The target is a DUF2505 domain-containing protein from Luteipulveratus.

Target sequence: MKITVDWTYDAPPAEVWAMTASKDFQDRKCKEAGAASYQTSVTADGDRTVIVATREMATDGVPEQLRAVVGRTVTITETQTWGPDRGDGSREATIQVVMKGQPVGMEGRAVSRPEGSGTRIVIDGDVKARIPLFGGRVEKAVAPVIKAAASSEAAVGREWLANAG

Starting minibinder: EEKEEEKKKKKKKLKKKYEKAMKELQELFEEYKEYAKKKKGNGDDDDDDDEKGLAAFILLMLLLFNEYMIQMRRLQ

Modelled complex:
């Protein structure tokens, strides 16, 4: 199922990129997402930048009788592959989100572009749930989760940029 | 005063969106459990795919709740 989310930052694209490509920011995203533990990396690959964030989410909130089904934690890995500045301050990325061992994930594209004196982030995702007969309805039901996560990421970024640290 | 009222409106709207989304996931989960139960009763013994389906629903509800709690905390 296709989904689009977007938001803006009051900071120029170069500053937003410096934030996005920092390990400290990627660590902050995982912490603010409620991860019990996490590892992030930001690696140059030619003219591209590869960001990998792996986070473990505790299942303590799951009722005890159901915890045997899901295990103690669930592992979520997000991979962002950013291209270079396209000459106008914009950048594009591919995004992949994988929930380990689960039939639900997302692949997509992100764009970071100038907008006035600030920056607009646009993410176009394709959510897949490989659950017989139920996949399409699950994909629709996941949309609020993805939009909430995007809203949380935007908030973390705005706080980071406001502190200009 | 104006800020407090705006926070109340945002919290109420957020709670409504969460409750709707959670209810939809819970209903789908119950339907999936009935589907898996009927499939097993017909002598189909492919439990591995059914377990992954059950786990996926449970984990999605957990992630939805997690996002709700994060957003409510940010409105404090």
């Amino acid at each position: 199922m296709k989904i689009t989310v977007d938001w803006t930052y009051d900071a120029p694209p170069a500053e937003v990129w410096a934030m996005t490509a920092s390990k400290d920011f990627q660590d902050r995203k995982c912490k603010e997402a409620g991860a019990a533990s996490y590892q992030t990396s930001v690696t140059a690959d030619g003219d591209r930048t590869v960001i990998v964030a792996t986070r473990e989410m505790a299942t303590d909130g799951v009722p005890e009788q159901l915890r045997a089904v899901v295990g103690r934690t669930v592992t979520i890995t997000e991979t962002q592959t950013w291209g270079p500045d396209r000459g106008d301050g914009s950048r594009e990325a591919t995004i992949q989100v994988v929930m380990k061992g689960q039939p639900v994930g997302m692949e997509g594209r992100a764009v970071s572009r100038p907008e006035g004196s600030g920056t607009r982030i646009v993410i176009d995702g394709d959510v897949k749930a490989r659950i017989p007969l139920f996949g399409g309805r699950v994909e629709k039901a996941v949309a609020p989760v993805i939009k909430a996560a995007a809203s949380s990421e935007a908030a973390v970024g705005r706080e980071w940029l406001a502190n200009a640290g | 005063e104006e800020k407090e009222e705006e926070k109340k409106k945002k919290k109420k709207k957020l709670k409504k969106k969460y409750e709707k989304a959670m209810k939809e996931l819970q209903e789908l989960f119950e339907e999936y459990k009935e589907y898996a139960k009927k499939k097993k009763g017909n002598g189909d013994d492919d439990d591995d795919d059914d377990e992954k389906g059950l786990a996926a629903f449970i984990l999605l509800m957990l992630l939805l709740f997690n996002e709700y709690m994060i957003q409510m905390r940010r409105l404090q």

Nothing here was measured: every structure and every effect on binding came from a prediction model.

## Trial 1: A21->N

A21, in the binder's first helix, rested against target P144. Following A21->N, the binder was predicted to bind more strongly, and this variant became the current lead.

The asparagine still lay against P144. Elsewhere, binder L63 gained target M99, while binder L25 lost target A141 and binder Q71 lost its hydrogen bond to the target's A148 backbone. These shifts did not readily explain the gain.

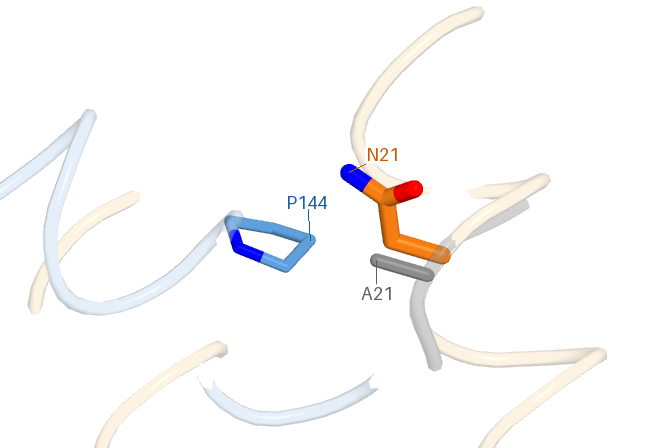
A21->N beside target P144, with the old side chain gray, the new one orange and target residues blue. Dashes in these pictures mark polar contacts in a single prediction; the discussion ignores those that don't recur across predictions.

## Trial 2: F57->I + L60->V

In the binder's second helix, F57 packed against target F134 and V138, and L60 against V142. For the F57->I + L60->V variant, predicted binding improved, making it the current lead, with N21 retained.

I57 only grazed V138, but V60 reached both A141 and V142. Binder L25 regained target A141, while binder E31 lost target F134 and the binder's A56 backbone lost a hydrogen bond to target Q102. Smaller hydrophobic side chains may have let the helices settle together better, though neither mutation was tested alone.

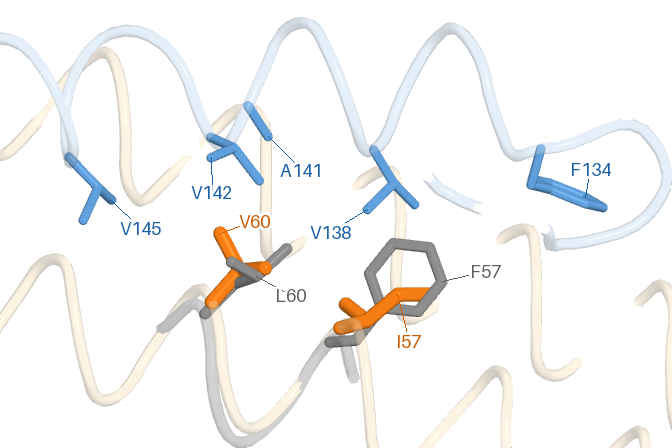
F57->I + L60->V with target F134, V138, A141, V142 and V145.

## Trial 3: L59->Q + E67->R

Also in the second helix, L59 sat among target V70, V74, M99 and Q102, and E67 lay against A148 and A149. The L59->Q + E67->R variant showed reduced binding in the prediction and was set aside.

Both new residues kept those neighbors. However, Q59 put a polar amide in a largely hydrophobic patch, and R67 brought a positive charge close to target R55. Poor burial, repulsion or both could have caused the loss.

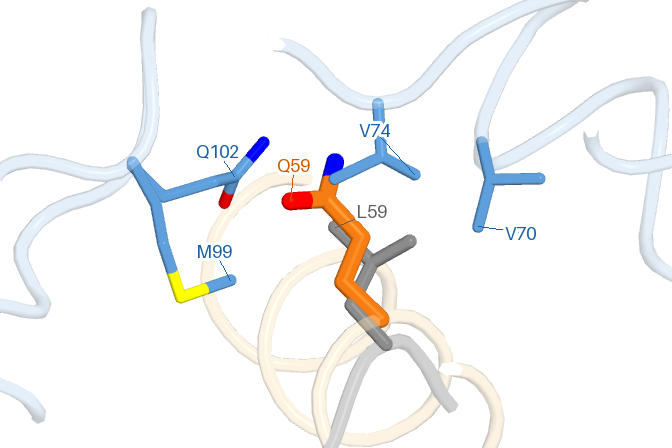
L59->Q among target V70, V74, M99 and Q102.

## Trial 4: E31->D + E34->A

In the first helix, E31 formed a salt bridge with target R137, while E34 had no lasting target contact. The modelled interaction of the E31->D + E34->A variant roughly matched the current lead's strength, so neither mutation was kept.

D31 preserved the bridge and also packed against R137, while A34 stayed clear. Either acidic side chain apparently suited this arginine.

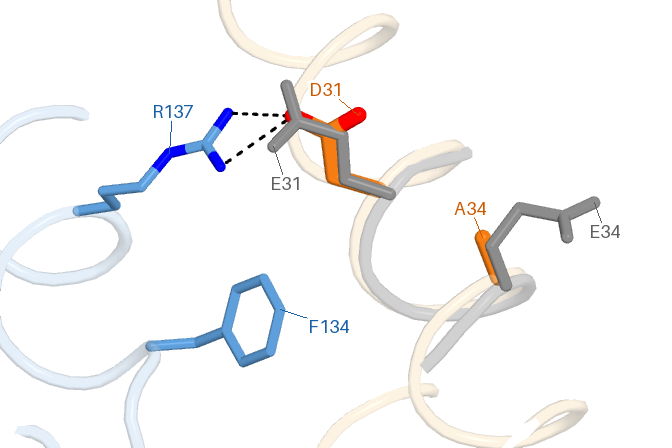
E31->D + E34->A with target F134 and R137.

## Trial 5: L28->W

L28, in the first helix, fitted against target F134, R137 and V138. Variant L28->W suffered a large loss in predicted affinity and was dropped.

The tryptophan kept F134 and R137 but traded V138 for A141. Despite some new contacts elsewhere, binder N21, L25 and Y35 lost target P144, A141 and F134, respectively. The bulky ring probably pushed the first helix out of position.

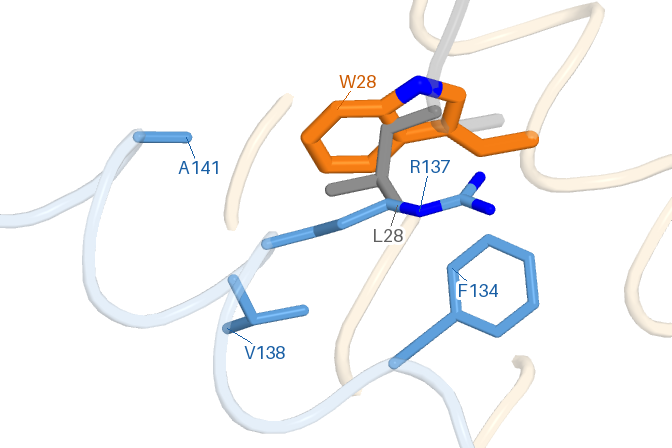
L28->W with target F134, R137, V138 and A141.

## Trial 6: N42->K

N42, in the first helix, made no consistent contact with the target. Carrying N42->K, the binder was expected to attach about as firmly as before, and the current lead stood.

The lysine also stayed off the target, so its charge presumably had little to act on.

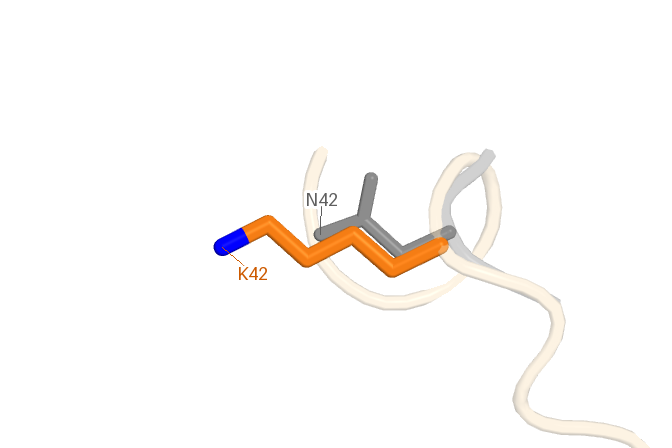
N42->K, with no target residue near enough to draw.

## Trial 7: G53->N

G53, in the second helix, just brushed target I131. Following G53->N, the binder was predicted to bind about as strongly as before, and the mutation was not kept.

The asparagine did pack against I131. There seemed to be room for a side chain, but a polar amide may have gained little from a hydrophobic partner.

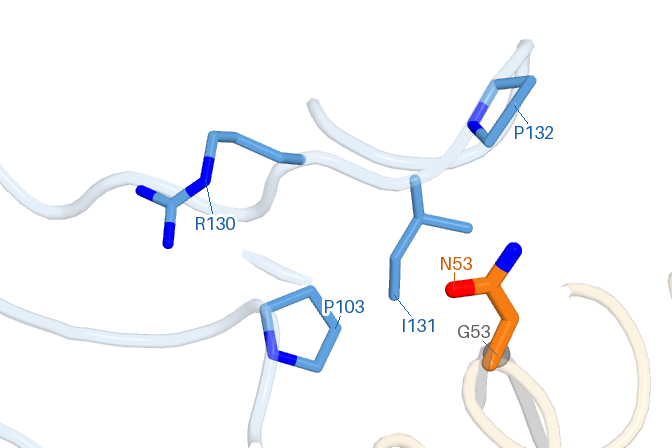
G53->N near target P103, R130, I131 and P132.

## Trial 8: L28->I + E51->L

L28 contacted target F134, R137 and V138, while E51, in the second helix, skimmed V69. For the L28->I + E51->L variant, computed binding remained essentially unchanged, as did the current lead.

I28 held only R137, and L51 packed against V69. Binder E31 and I58 picked up target F134 and P63, respectively, while binder V60 lost target A141. The two mutations could have been individually neutral or could have offset each other.

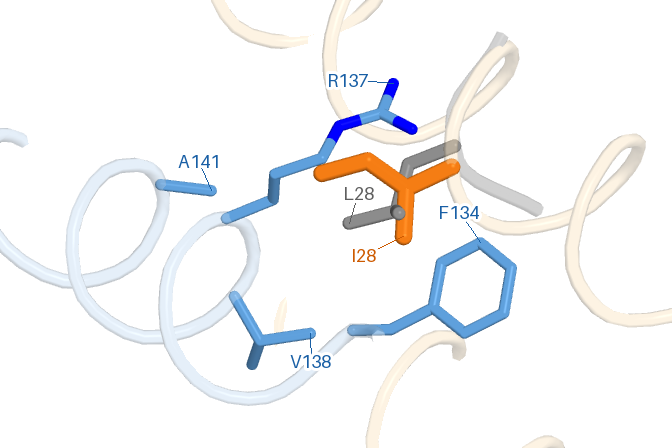
L28->I with target F134, R137, V138 and A141.

## Trial 9: E51->L

This trial changed only E51, which lightly touched target V69. The E51->L variant showed about the same predicted binding and was not adopted.

The leucine again packed against V69. Although the pairing was chemically suitable, it was perhaps too peripheral to matter.

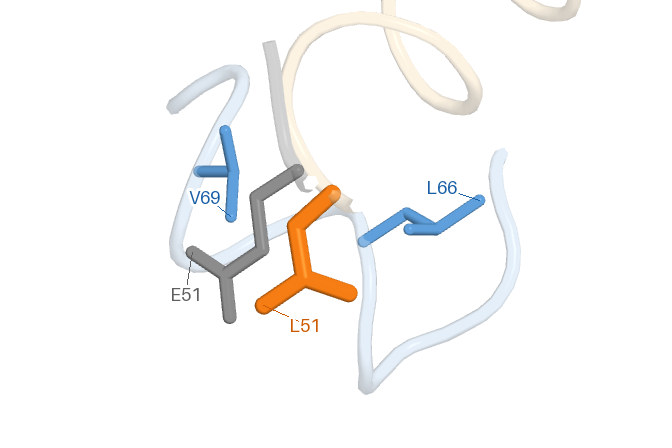
E51->L beside target L66 and V69.

## Trial 10: L28->I

Here only L28 was replaced, at its site against target F134, R137 and V138. The L28->I variant's modelled interaction kept roughly the strength of the current lead, which stayed in place.

I28 again retained only R137, with binder E31 gaining target F134 and binder V60 losing target A141. Both mutations of trial 8 were therefore neutral alone. Position 28 seemed to tolerate a change of branching much better than tryptophan's bulk.

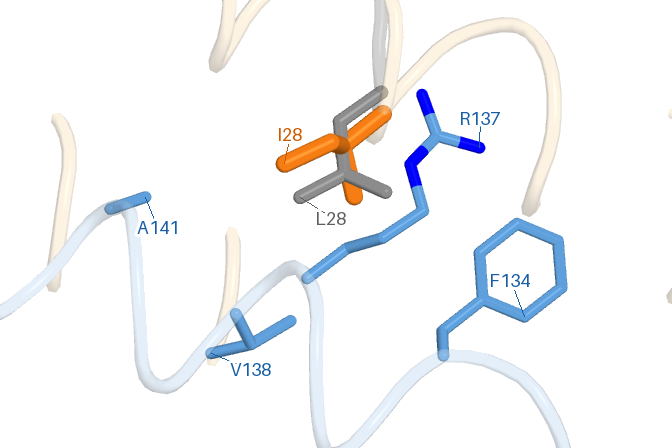
L28->I alone, with target F134, R137, V138 and A141.

## Trial 11: D44->L

D44 lay in the loop between the binder's helices, without a regular target partner. Variant D44->L brought no appreciable change in predicted affinity and was not retained.

The leucine found no partner either. A hydrophobic side chain generally helps only when it has something to be buried against.

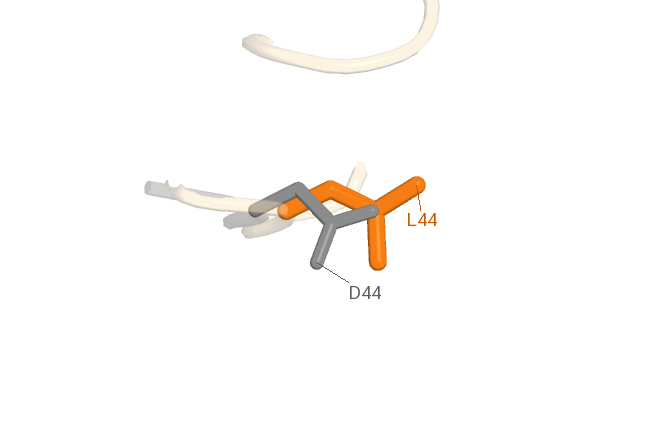
D44->L, with no target residue within drawing range.

## Trial 12: E67->Y

Binder E67 rested on target A148 and A149. Carrying E67->Y, the binder was expected to attach with about equal firmness, so the glutamate stayed.

The tyrosine kept both alanines, added target A33, V145 and S152, and hydrogen-bonded to target R55. The extra contacts may simply have compensated for removing a negative charge near that arginine.

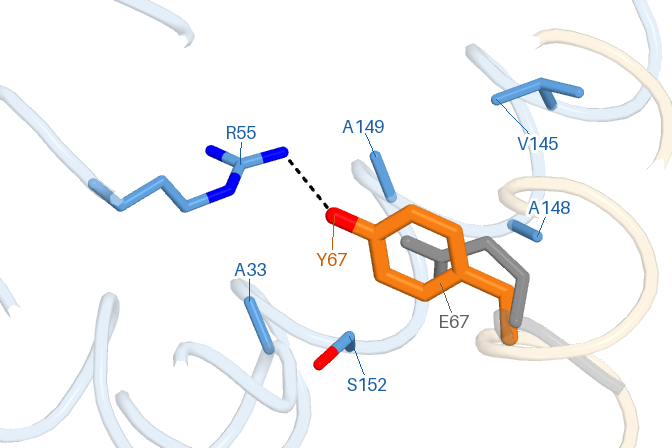
E67->Y among target A33, R55, V145, A148, A149 and S152.

## Trial 13: L28->W + E51->W

Binder L28 lay against target F134, R137 and V138, and binder E51 grazed V69. Following L28->W + E51->W, the binder was predicted to bind far more weakly, and the pair was discarded.

W51 packed against V69, while W28 reproduced the contacts and first-helix losses of trial 5. Because L28->W alone had been so costly, it probably sufficed to explain this result.

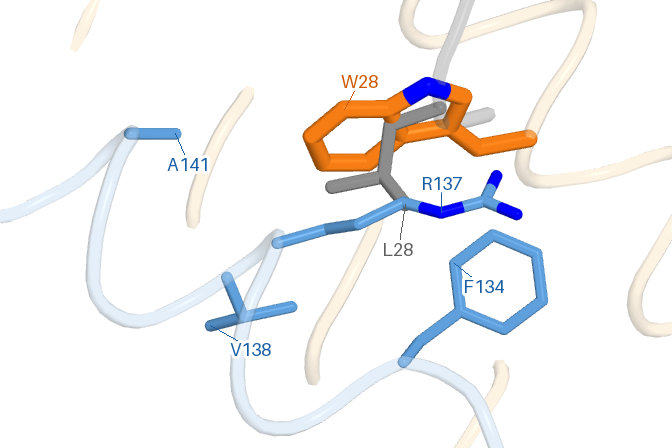
L28->W in the double mutant, with target F134, R137, V138 and A141.

## Trial 14: A56->E

A56, in the second helix, sat against target P103. For the A56->E variant, predicted binding deteriorated sharply, and the alanine was kept.

The glutamate reached target P103, V104, I131 and V138 and hydrogen-bonded to the V104 backbone. A carboxylate in such hydrophobic surroundings gives up favorable contact with water, a cost that the hydrogen bond probably could not repay. Crowding may have added to it.

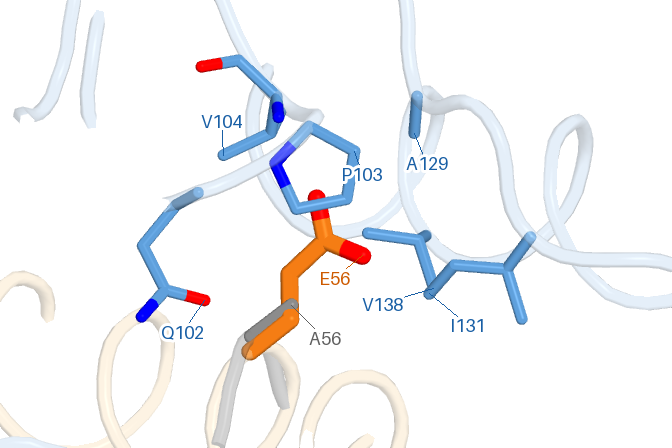
A56->E among target Q102, P103, V104, A129, I131 and V138.

## Trial 15: R73->E

R73, near the end of the second helix, had no persistent target contact. The R73->E variant showed essentially unchanged binding in the model and did not replace the current lead.

E73 also stayed off the target, which likely explained why reversing the charge mattered so little. Binder E67 gained a hydrogen bond to target S152 without evident benefit.

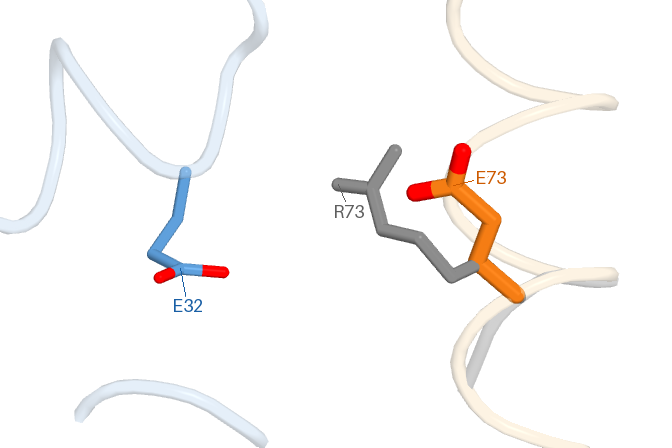
R73->E with target E32.

## Trial 16: L28->I + E67->K

Binder L28 touched target F134, R137 and V138, and binder E67 touched A148 and A149. The predicted interaction of the L28->I + E67->K variant was much weaker than that of the current lead, so the variant was dropped.

I28 kept F134 and R137, while K67 shifted onto P144, V145 and A148. Binder N21, Q71 and R74 lost their packing against target P144, A148 and A155, respectively. Since L28->I alone was neutral, suspicion fell on the lysine, alone or in combination. A positive charge near target R55 would fit both this result and trial 3, as well as the tolerance of uncharged tyrosine.

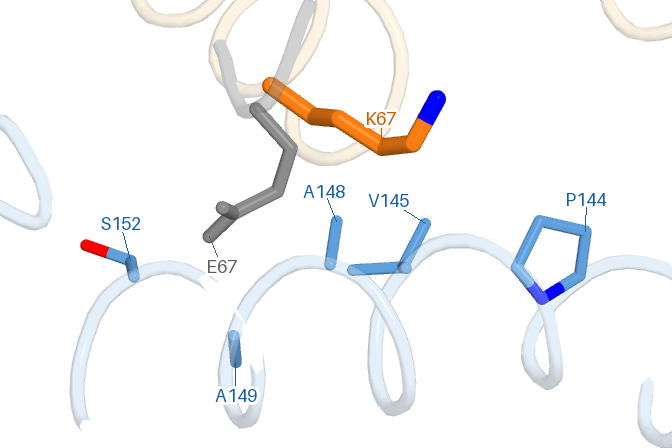
E67->K with target P144, V145, A148, A149 and S152.

## Trial 17: I70->H

I70, in the second helix, packed against target A33. Variant I70->H lost affinity in the prediction and was not carried forward.

The histidine left A33 and only brushed target E32, although binder E67 gained a hydrogen bond to target S152. A flat, polar ring probably covered the alanine's methyl group less well than isoleucine had.

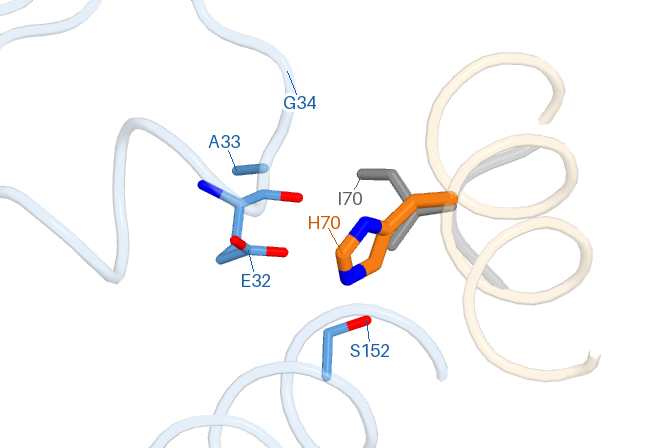
I70->H near target E32, A33, G34 and S152.

## The final design and its target

The best design overall came from trial 2 and carried A21->N + F57->I + L60->V. It was predicted to bind far better than the starting design, with a confidently modelled interface.

Final sequence: EEKEEEKKKKKKKLKKKYEKNMKELQELFEEYKEYAKKKKGNGDDDDDDDEKGLAAIILVMLLLFNEYMIQMRRLQ

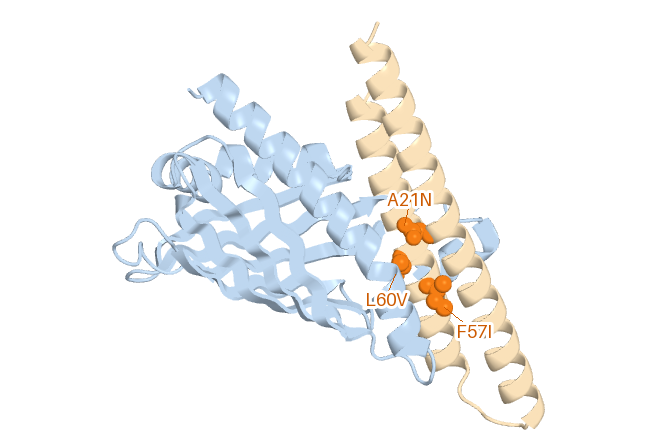
The final complex, with the target pale blue, the binder pale orange and the mutated side chains as orange spheres.

The predictions favored a mainly hydrophobic second helix. Binder I58, L59, L62, L63 and L64 covered a target surface including T59, V62, L66, V70, V74, I76, M99 and V145, though of these binder positions only 59 was varied. They also favored a small alanine at binder position 56 against target P103, the smaller pair of isoleucine and valine at 57 and 60, and isoleucine at 70 against target A33.

On the first helix, the predictions favored asparagine at 21 beside target P144, leucine or isoleucine at 28, and either acid at 31 facing target R137. Binder Y32 and Y35 against target F134, and the salt bridges from binder R74 to target E32 and E159, were present but untested. Binder position 67 accepted glutamate or tyrosine, while the changes at 34, 42, 44, 51, 53 and 73 offered no predicted gain.

The substitutions to avoid, by these predictions, were tryptophan at 28, glutamate at 56, histidine at 70 and probably a positive charge at 67. Glutamine at 59 remained suspect but was never isolated. Side chains that matched the size and polarity of their site appeared to matter more than additional contacts.